# Editing a minibinder against a multidrug transporter

The starting design was an 80-residue minibinder that lay with its second and third helices against a mostly helical site on a multidrug transporter from the Terrabacteria group. The target sequence may represent only one domain of that protein. All structures and binding outcomes here were computed, not measured.

Target sequence: MRNDVNESDWKLFRERIVGWQEAFMEKLIAEYAIILQDGSKYASERFWEIEKRIKEDKRLSGVMCERRRSMLLSNMISLYREGAITDDDLEGFSDELLRRVRDANANDGE

Starting design: MSLKEELIRALREAIDRALEGIEKYGPSMERPFRELAKILSNKLSRARATDDEELIREIKSQYENMLVALSIVEKVAEKQ

The two are predicted to dock like this:
Amino acid sequence: MRNDVNESDWKLFRERIVGWQEAFMEKLIAEYAIILQDGSKYASERFWEIEKRIKEDKRLSGVMCERRRSMLLSNMISLYREGAITDDDLEGFSDELLRRVRDANANDGE
Amino acid sequence: MSLKEELIRALREAIDRALEGIEKYGPSMERPFRELAKILSNKLSRARATDDEELIREIKSQYENMLVALSIVEKVAEKQ
């Protein structure tokens, strides 16, 4: 089922997404620091673990997502599920969008 | 207090500090703090399992690196 995009929600998303992704990637950088500082592992092991983590993390919406109107809901759902945005970050969005994002994540089943 | 006993106490304190970070900074930072606690717990187990002073010193060096990582995680959490 397709719904028309609320233009206010789309504008707000475009205004917020860069900041959300920067904050999320700061958290990933903190996690990478743990990997890099683990002296119980060889340098090569830490190198390839970082490469693997970055390769995996590039798939997260908090790192990279398509910024198209048609992707607004799916992006918001992914960002919320990934922990890139919280309930506080949802303030200002329409009640319909918030309900759909929370419903999709509360059910876990789909 | 022996080097081993000092290290064991320091590791326990670092583990507590990492777990307290989850409580202090909330679920959005849980994953890095929990990973630190896991790594430090493994080092605590290794430290308890040996009387080899050279290995104890090696674990101590690794502990010091983990404190750097913990400080970085805490700095990021404070900005969130």
């Amino acid at each position: 089922m397709r719904n028309d995009v609320n233009e206010s929600d789309w504008k707000l998303f475009r205004e917020r997404i860069v900041g959300w992704q920067e904050a999320f990637m700061e958290k990933l950088i903190a996690e990478y620091a743990i990997i890099l500082q683990d002296g119980s592992k060889y340098a090569s092991e830490r190198f390839w673990e970082i490469e693997k983590r970055i390769k995996e993390d590039k798939r997260l919406s908090g790192v990279m997502c398509e910024r198209r109107r048609s992707m607004l809901l799916s992006n918001m759902i992914s960002l919320y599920r990934e922990g890139a945005i919280t309930d506080d970050d949802l303030e200002g969005f329409s009640d319909e969008l918030l309900r759909r994002v929370r419903d999709a994540n509360a059910n876990d089943g789909e | 207090m022996s080097l081993k006993e000092e290290l064991i106490r320091a590791l326990r304190e670092a583990i507590d500090r990492a777990l307290e970070g989850i409580e202090k900074y909330g679920p959005s930072m849980e994953r890095p703090f929990r990973e630190l606690a896991k790594i430090l717990s493994n080092k605590l187990s290794r430290a308890r399992a040996t009387d080899d002073e050279e290995l104890i010193r090696e674990i101590k060096s690794q502990y010091e690196n983990m404190l750097v990582a913990l400080s970085i995680v805490e700095k990021v959490a404070e900005k969130q």

On the binder's helix 2, M29 rested on target K27, P32 on target E31, and E35 and L36 on target I34. Salt bridges joined binder R31 to target E31 and binder K43 to target D38. Helix 3 ran from Q62, beside the target loop at G39 and S40, past target Q37 to a nonpolar patch formed by target A30, A33 and I34, which binder A69, I72, V73 and V76 covered. The binder's last residue, Q80, lay against target K27.

Each candidate was compared with the baseline, the best design up to that point. All edits were in the binder, and residues below are the binder's unless marked as the target's.

Candidate 1. On a quick computational pass, L36->M/V73->I/Q80->W seemed to hurt binding badly. L36 and V73 had shared target I34, V73 had also met target A30, and Q80 had touched target K27. With all three enlarged, the binder could not be placed reliably. Crowding was a possible cause, but no single edit could be blamed, and the starting design remained the baseline.

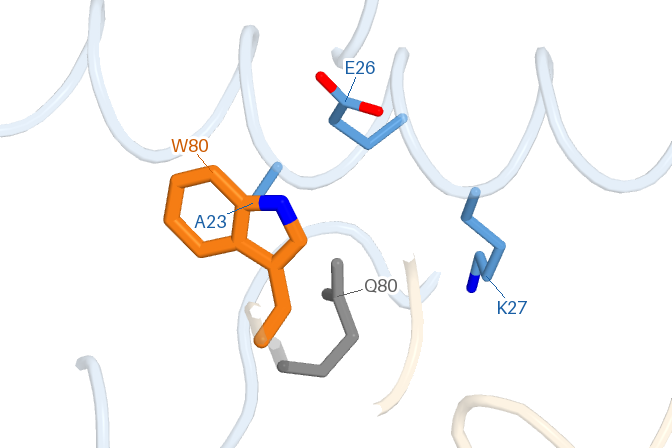
Q80->W is shown near target A23, E26 and K27, with the old side chain in gray, the new one in orange and target residues in blue. The close-ups each come from a single predicted structure, whose polar contacts are dashed; the description keeps to bonds found in a majority of the models.

Candidate 2. M29->W improved predicted binding. Like the methionine, the tryptophan lay against target K27, and its broad ring plausibly gave the lysine's long side chain a better surface to rest on. The backbone of S28 gained a hydrogen bond to target K27, I72 reached target A30, and Q80 left target K27 to hydrogen-bond with the backbone of target A23. Packing of E35 on target I34 and of V76 on target K27 fell away. This candidate became the baseline.

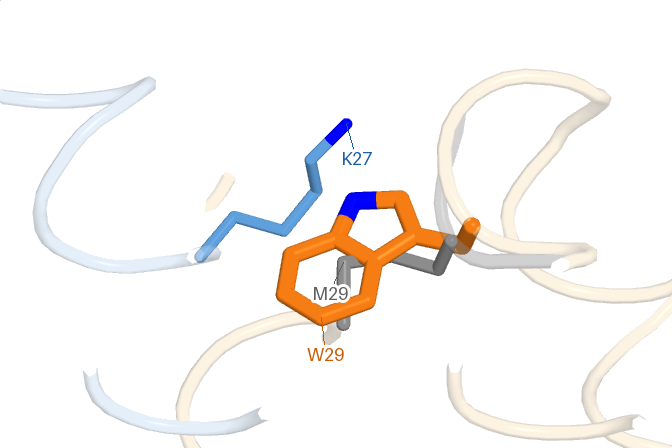
M29->W is shown beside target K27.

Candidate 3. For the binder carrying W29->M/K43->L, the modelled association with the target was strongly disfavored relative to the baseline. The edits took the ring away from target K27 and removed the charge that had paired with target D38, and no dependable binding arrangement emerged. Because the first edit restored the starting residue, the result suggested that the starting sequence tolerated K43->L poorly.

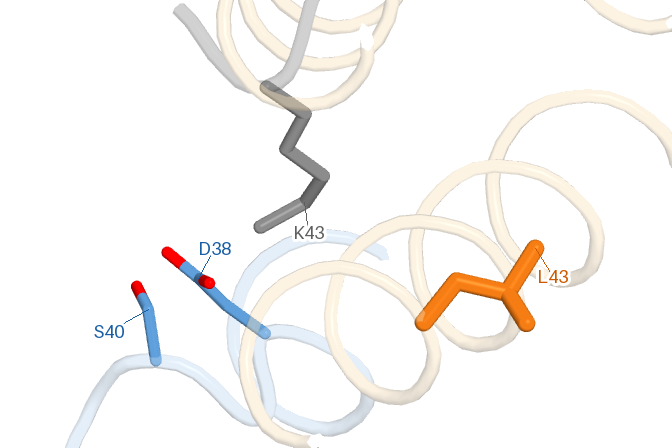
K43->L is shown near target D38 and S40, with the variant laid onto the earlier design's pose.

Candidate 4. With M66->I, the predicted hold of the binder on the target loosened. The long, flexible methionine on helix 3 had reached target I34, Q37 and D38, whereas the shorter, branched isoleucine met only target Q37. That loss of reach was a likely cost in this background, and the baseline stood.

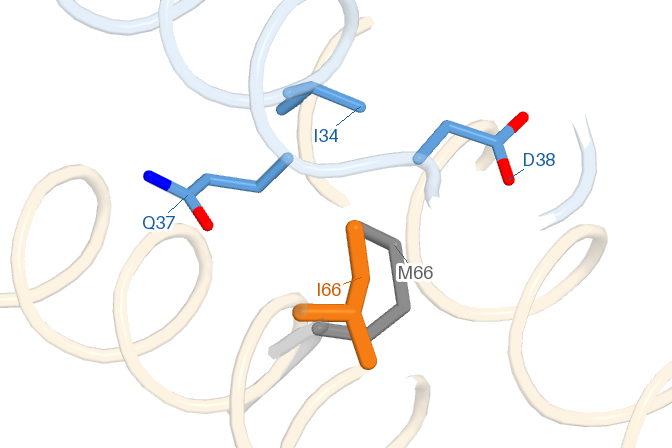
M66->I is shown with target I34, Q37 and D38.

Candidate 5. Computationally, the binder carrying V76->L bound unfavorably compared with the baseline. Near the end of helix 3, valine had touched target E26 and A30, while leucine touched target I29 and A30. Helix 2 picked up some packing, but the S28 hydrogen bond, the K43 salt bridge and the contact of I72 with target A30 all disappeared. The longer side chain may have nudged the whole binder out of its seat.

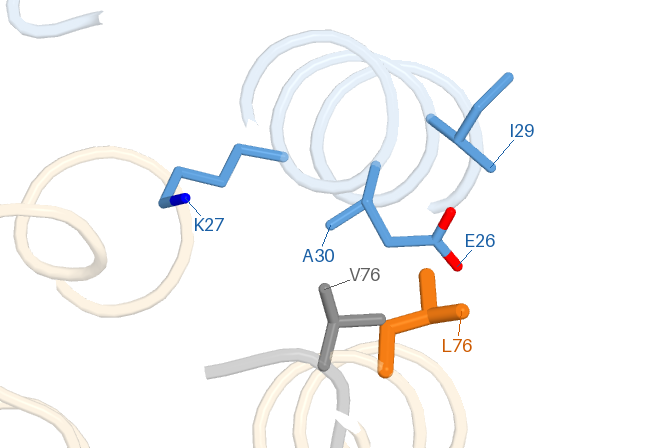
V76->L is shown among target E26, K27, I29 and A30.

Candidate 6. In silico, the R46->N/N65->S variant's affinity declined sharply relative to the baseline. R46 on helix 2 had only grazed target S40, and the asparagine made no lasting contact. Serine at 65 still lay against target Q37, as its predecessor had. The S28 hydrogen bond to target K27 was lost, but these modest changes did not readily explain so large a drop or show which edit caused it.

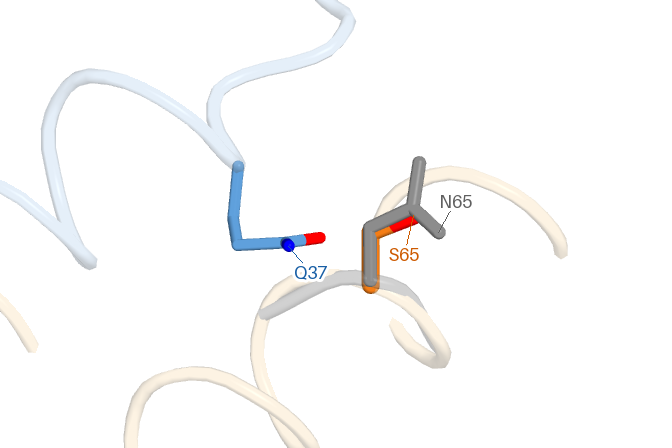
N65->S is shown beside target Q37.

Candidate 7. A quick prediction for P32->H suggested that it hurt binding severely. The proline in helix 2 had sat against target E31, and with histidine there the binder found no convincing position on the target. A bulky ring may not have fitted where the helices approached closely, or the proline's effect on the local backbone may have been needed.

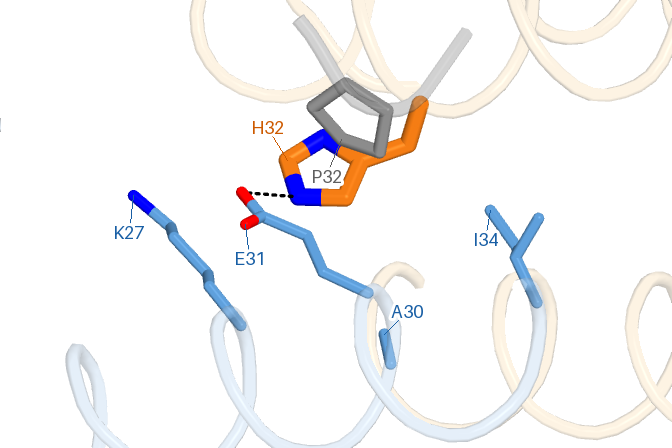
P32->H is shown with target K27, A30, E31 and I34.

Candidate 8. R46->H greatly weakened predicted binding. The binder's placement became uncertain, although the arginine had merely brushed target S40, so direct contacts did not explain the result. Together with candidate 6, it hinted that R46 mattered indirectly, perhaps through its positive charge or by stabilizing helix 2.

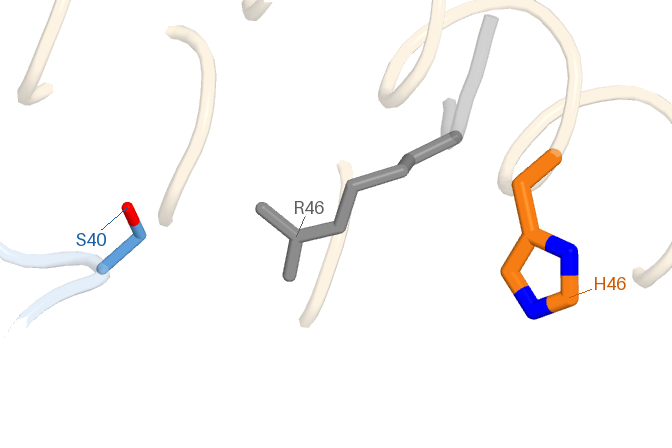
R46->H is shown near target S40, with the variant superimposed on the earlier design's pose.

Candidate 9. For the binder carrying R31->N/E35->D, the predicted association was disfavored relative to the baseline. R31 had formed a salt bridge with target E31, despite lying near the like charge of target R53, and E35 had lightly touched target I34. Neither shorter replacement kept a steady contact. W29 gained target A30, but the S28 hydrogen bond went. The missing salt bridge was a plausible cost, though the edits were not tested separately.

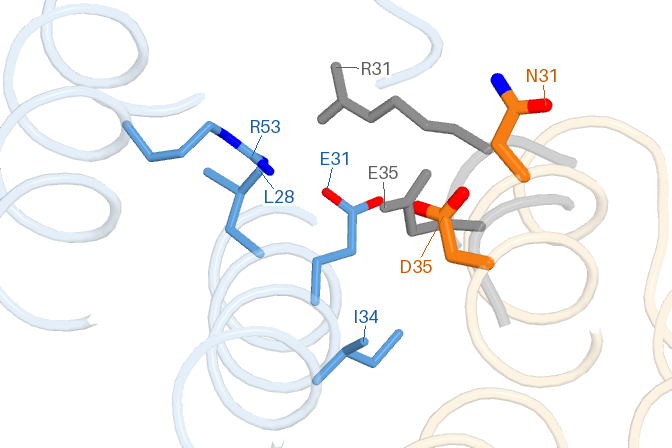
R31->N/E35->D is shown with target L28, E31, I34 and R53.

Candidate 10. With Q80->P, the modelled hold on the target loosened greatly. The terminal glutamine had rested on target A23 and hydrogen-bonded to its backbone, and the proline kept neither interaction. Proline has no hydrogen-bond donor in its side chain or backbone, which probably left this end of the binder unanchored.

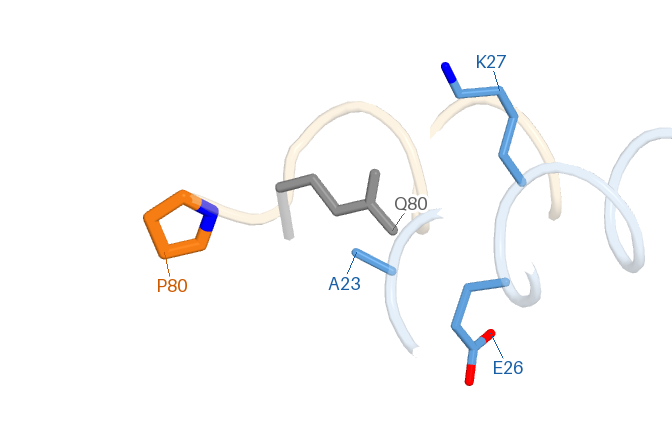
Q80->P is shown near target A23, E26 and K27.

Candidate 11. Computationally, the binder carrying K60->I/N65->S/M66->I bound favorably compared with the baseline. All three edits lay in helix 3. Position 60 had no regular contact with the target before or after, S65 touched target Q37 more lightly than the asparagine had, and I66 kept target Q37 while giving up target I34 and D38. These contacts did not account for the gain. Since M66->I alone had been unfavorable, the accompanying edits apparently offset or altered its effect, perhaps through the way the helix settled. All three were carried into the new baseline.

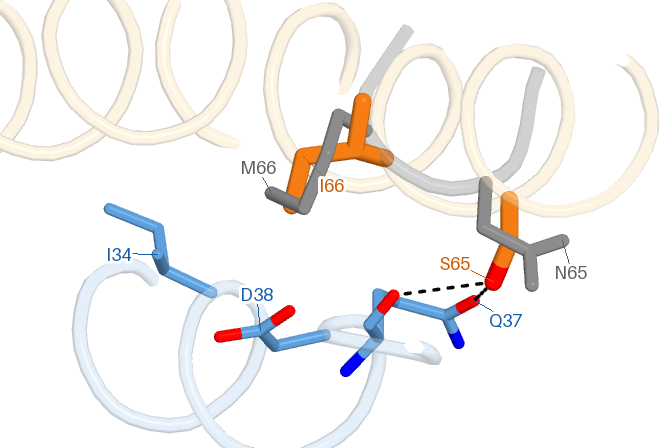
N65->S/M66->I is shown with target I34, Q37 and D38.

Candidate 12. In silico, the V73->K variant's affinity fell far below that of the baseline. Valine had covered target A30 and I34 in the nonpolar patch, and the lysine variant had no well-defined bound position. Burying a long, charged side chain against those residues would be costly, which was the likely reason.

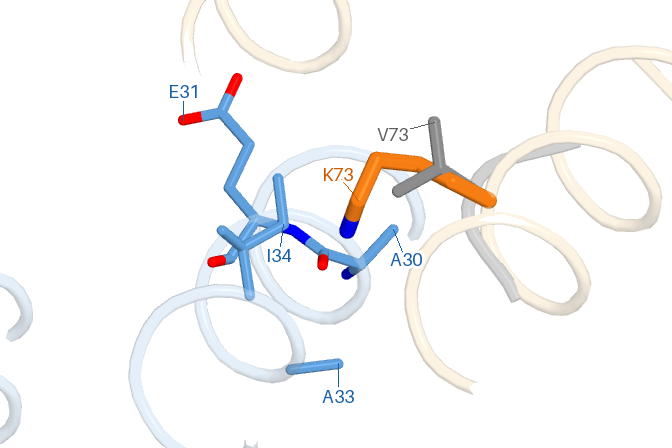
V73->K is shown with target A30, E31, A33 and I34, with the variant laid onto the earlier design's pose.

Candidate 13. On a quick computational pass, P32->L seemed to hurt binding a great deal. Leucine kept the proline's contact with target E31 and added target K27 and I34. E35 also settled on target I34, and R31 was no longer close to target R53. These changes looked helpful and did not explain the loss. As with histidine, the position appeared to need proline's compact size or backbone shape.

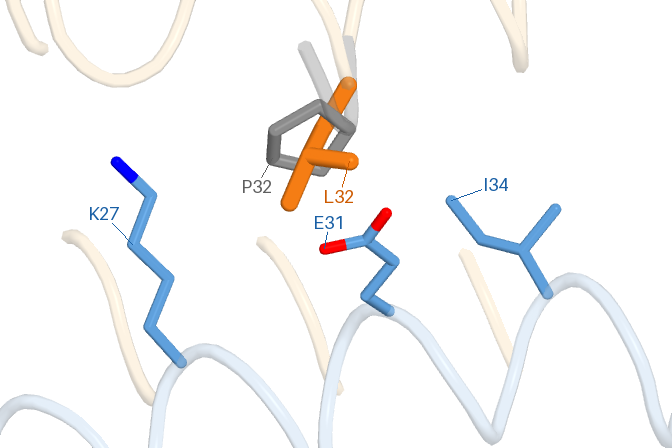
P32->L is shown against target K27, E31 and I34.

Candidate 14. I39->R/V73->K weakened predicted binding by a wide margin. I39 had leaned on target D38, but the arginine found no steady partner, despite being opposite in charge to that aspartate. The binder adopted a different pose, in which K73 was away from target A30 and I34 and formed a salt bridge with target E31, close to the positive target R53. The new charge pair apparently did not make up for the original nonpolar fit.

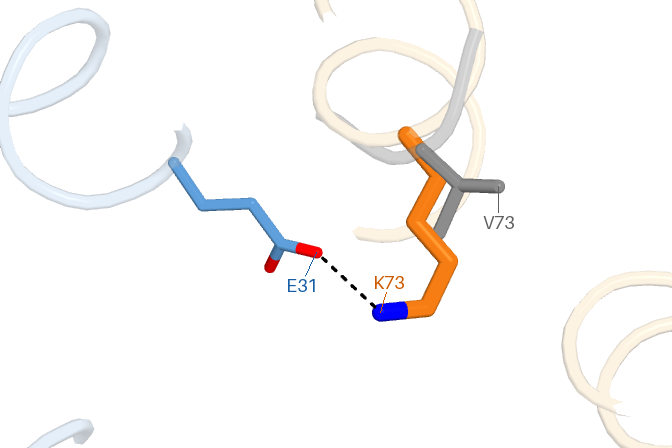
V73->K is shown beside target E31, with the old binder laid onto the new pose.

Candidate 15. For the binder carrying A69->T, the computed association was heavily disfavored relative to the baseline. Alanine's methyl group had nestled among target A33, I34 and Q37, and with threonine the binder could no longer be positioned with confidence. There was probably too little room for a branched side chain, particularly one bearing a hydroxyl group.

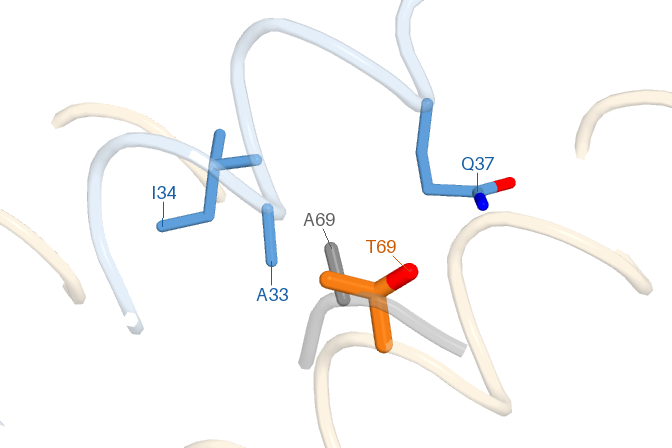
A69->T is shown among target A33, I34 and Q37.

Candidate 16. With K43->L/A47->V, the predicted hold of the binder on the target tightened. The salt bridge from K43 to target D38 was lost, and neither L43 nor position 47, old or new, made a lasting target contact. The interface thus offered no explanation, although the more hydrophobic pair may have steadied helix 2 within the binder. K43->L had fared poorly in candidate 3, so its effect seemed to depend on the surrounding sequence. Both edits entered the baseline.

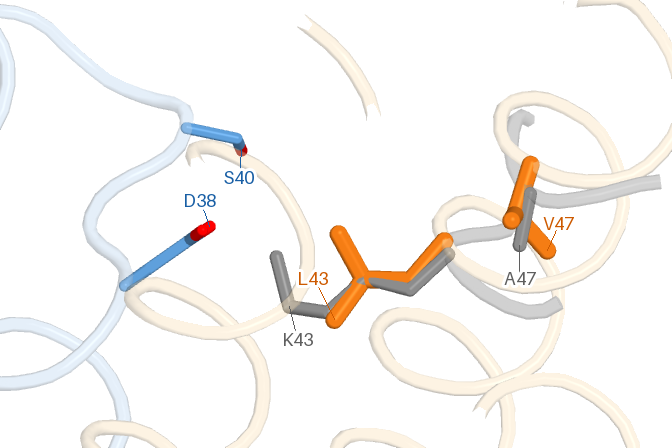
K43->L/A47->V is shown near target D38 and S40.

Candidate 17. Computationally, the binder carrying W29->F/L36->K bound very unfavorably compared with the baseline. W29 had lain on target K27 and L36 on target I34, and the variant yielded no trustworthy complex. The smaller ring may have covered the target lysine less well, and a charge would be poorly suited to the target isoleucine, but the two effects could not be separated.

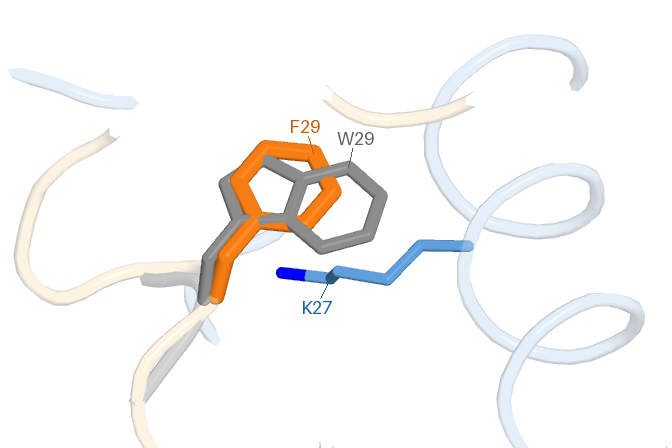
W29->F is shown beside target K27, with the variant superimposed on the earlier design's pose.

Candidate 18. In silico, the W29->E variant's affinity declined steeply relative to the baseline. Glutamate formed a salt bridge with target K27, but S28 lost its hydrogen bond and Q80 let go of target A23. V76 and Q80 returned to target K27 and E35 to target I34, largely reversing the rearrangement seen in candidate 2. A broad ring therefore appeared more useful here than a complementary charge.

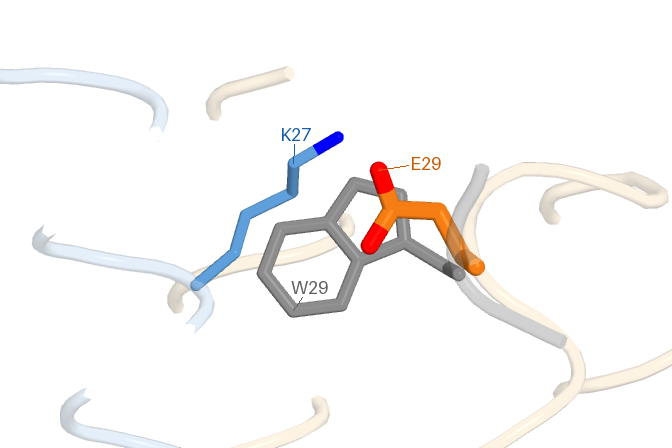
W29->E is shown beside target K27.

The best design overall was candidate 16, which carried M29->W/K43->L/A47->V/K60->I/N65->S/M66->I relative to the start. It was predicted to bind far better than the starting design, and its interface was modelled with confidence. In that model, S65 hydrogen-bonded to both the side chain and the backbone of target Q37.

Final design: MSLKEELIRALREAIDRALEGIEKYGPSWERPFRELAKILSNLLSRVRATDDEELIREIISQYESILVALSIVEKVAEKQ

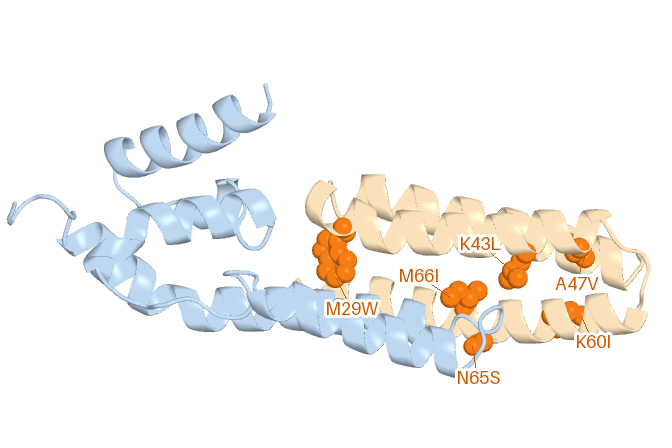
The whole final complex is shown with the target in pale blue, the binder in pale orange and the side chains that differ from the start as orange spheres.

Overall, the predictions favored a close, nonpolar fit over target A30, A33 and I34, supplied by L36, A69, I72, V73 and V76. Alanine at 69 and valines at 73 and 76 did better than the larger or charged replacements tried. On helix 2, they favored a large aromatic side chain at 29 against target K27, proline at 32 against target E31, and probably the R31 salt bridge. At the edges, the preferred design had hydrogen bonds from S28 to target K27, S65 to target Q37 and Q80 to target A23, and it kept arginine at 46 despite little direct contact. Serine at 65 and the hydrophobic residues at 43, 47, 60 and 66 were favored only in combination. The changes to avoid, by these predictions, were extra bulk at 32, 69 or 76, charge over the nonpolar patch, proline at 80, and trading the packing at 29 or 73 for a salt bridge.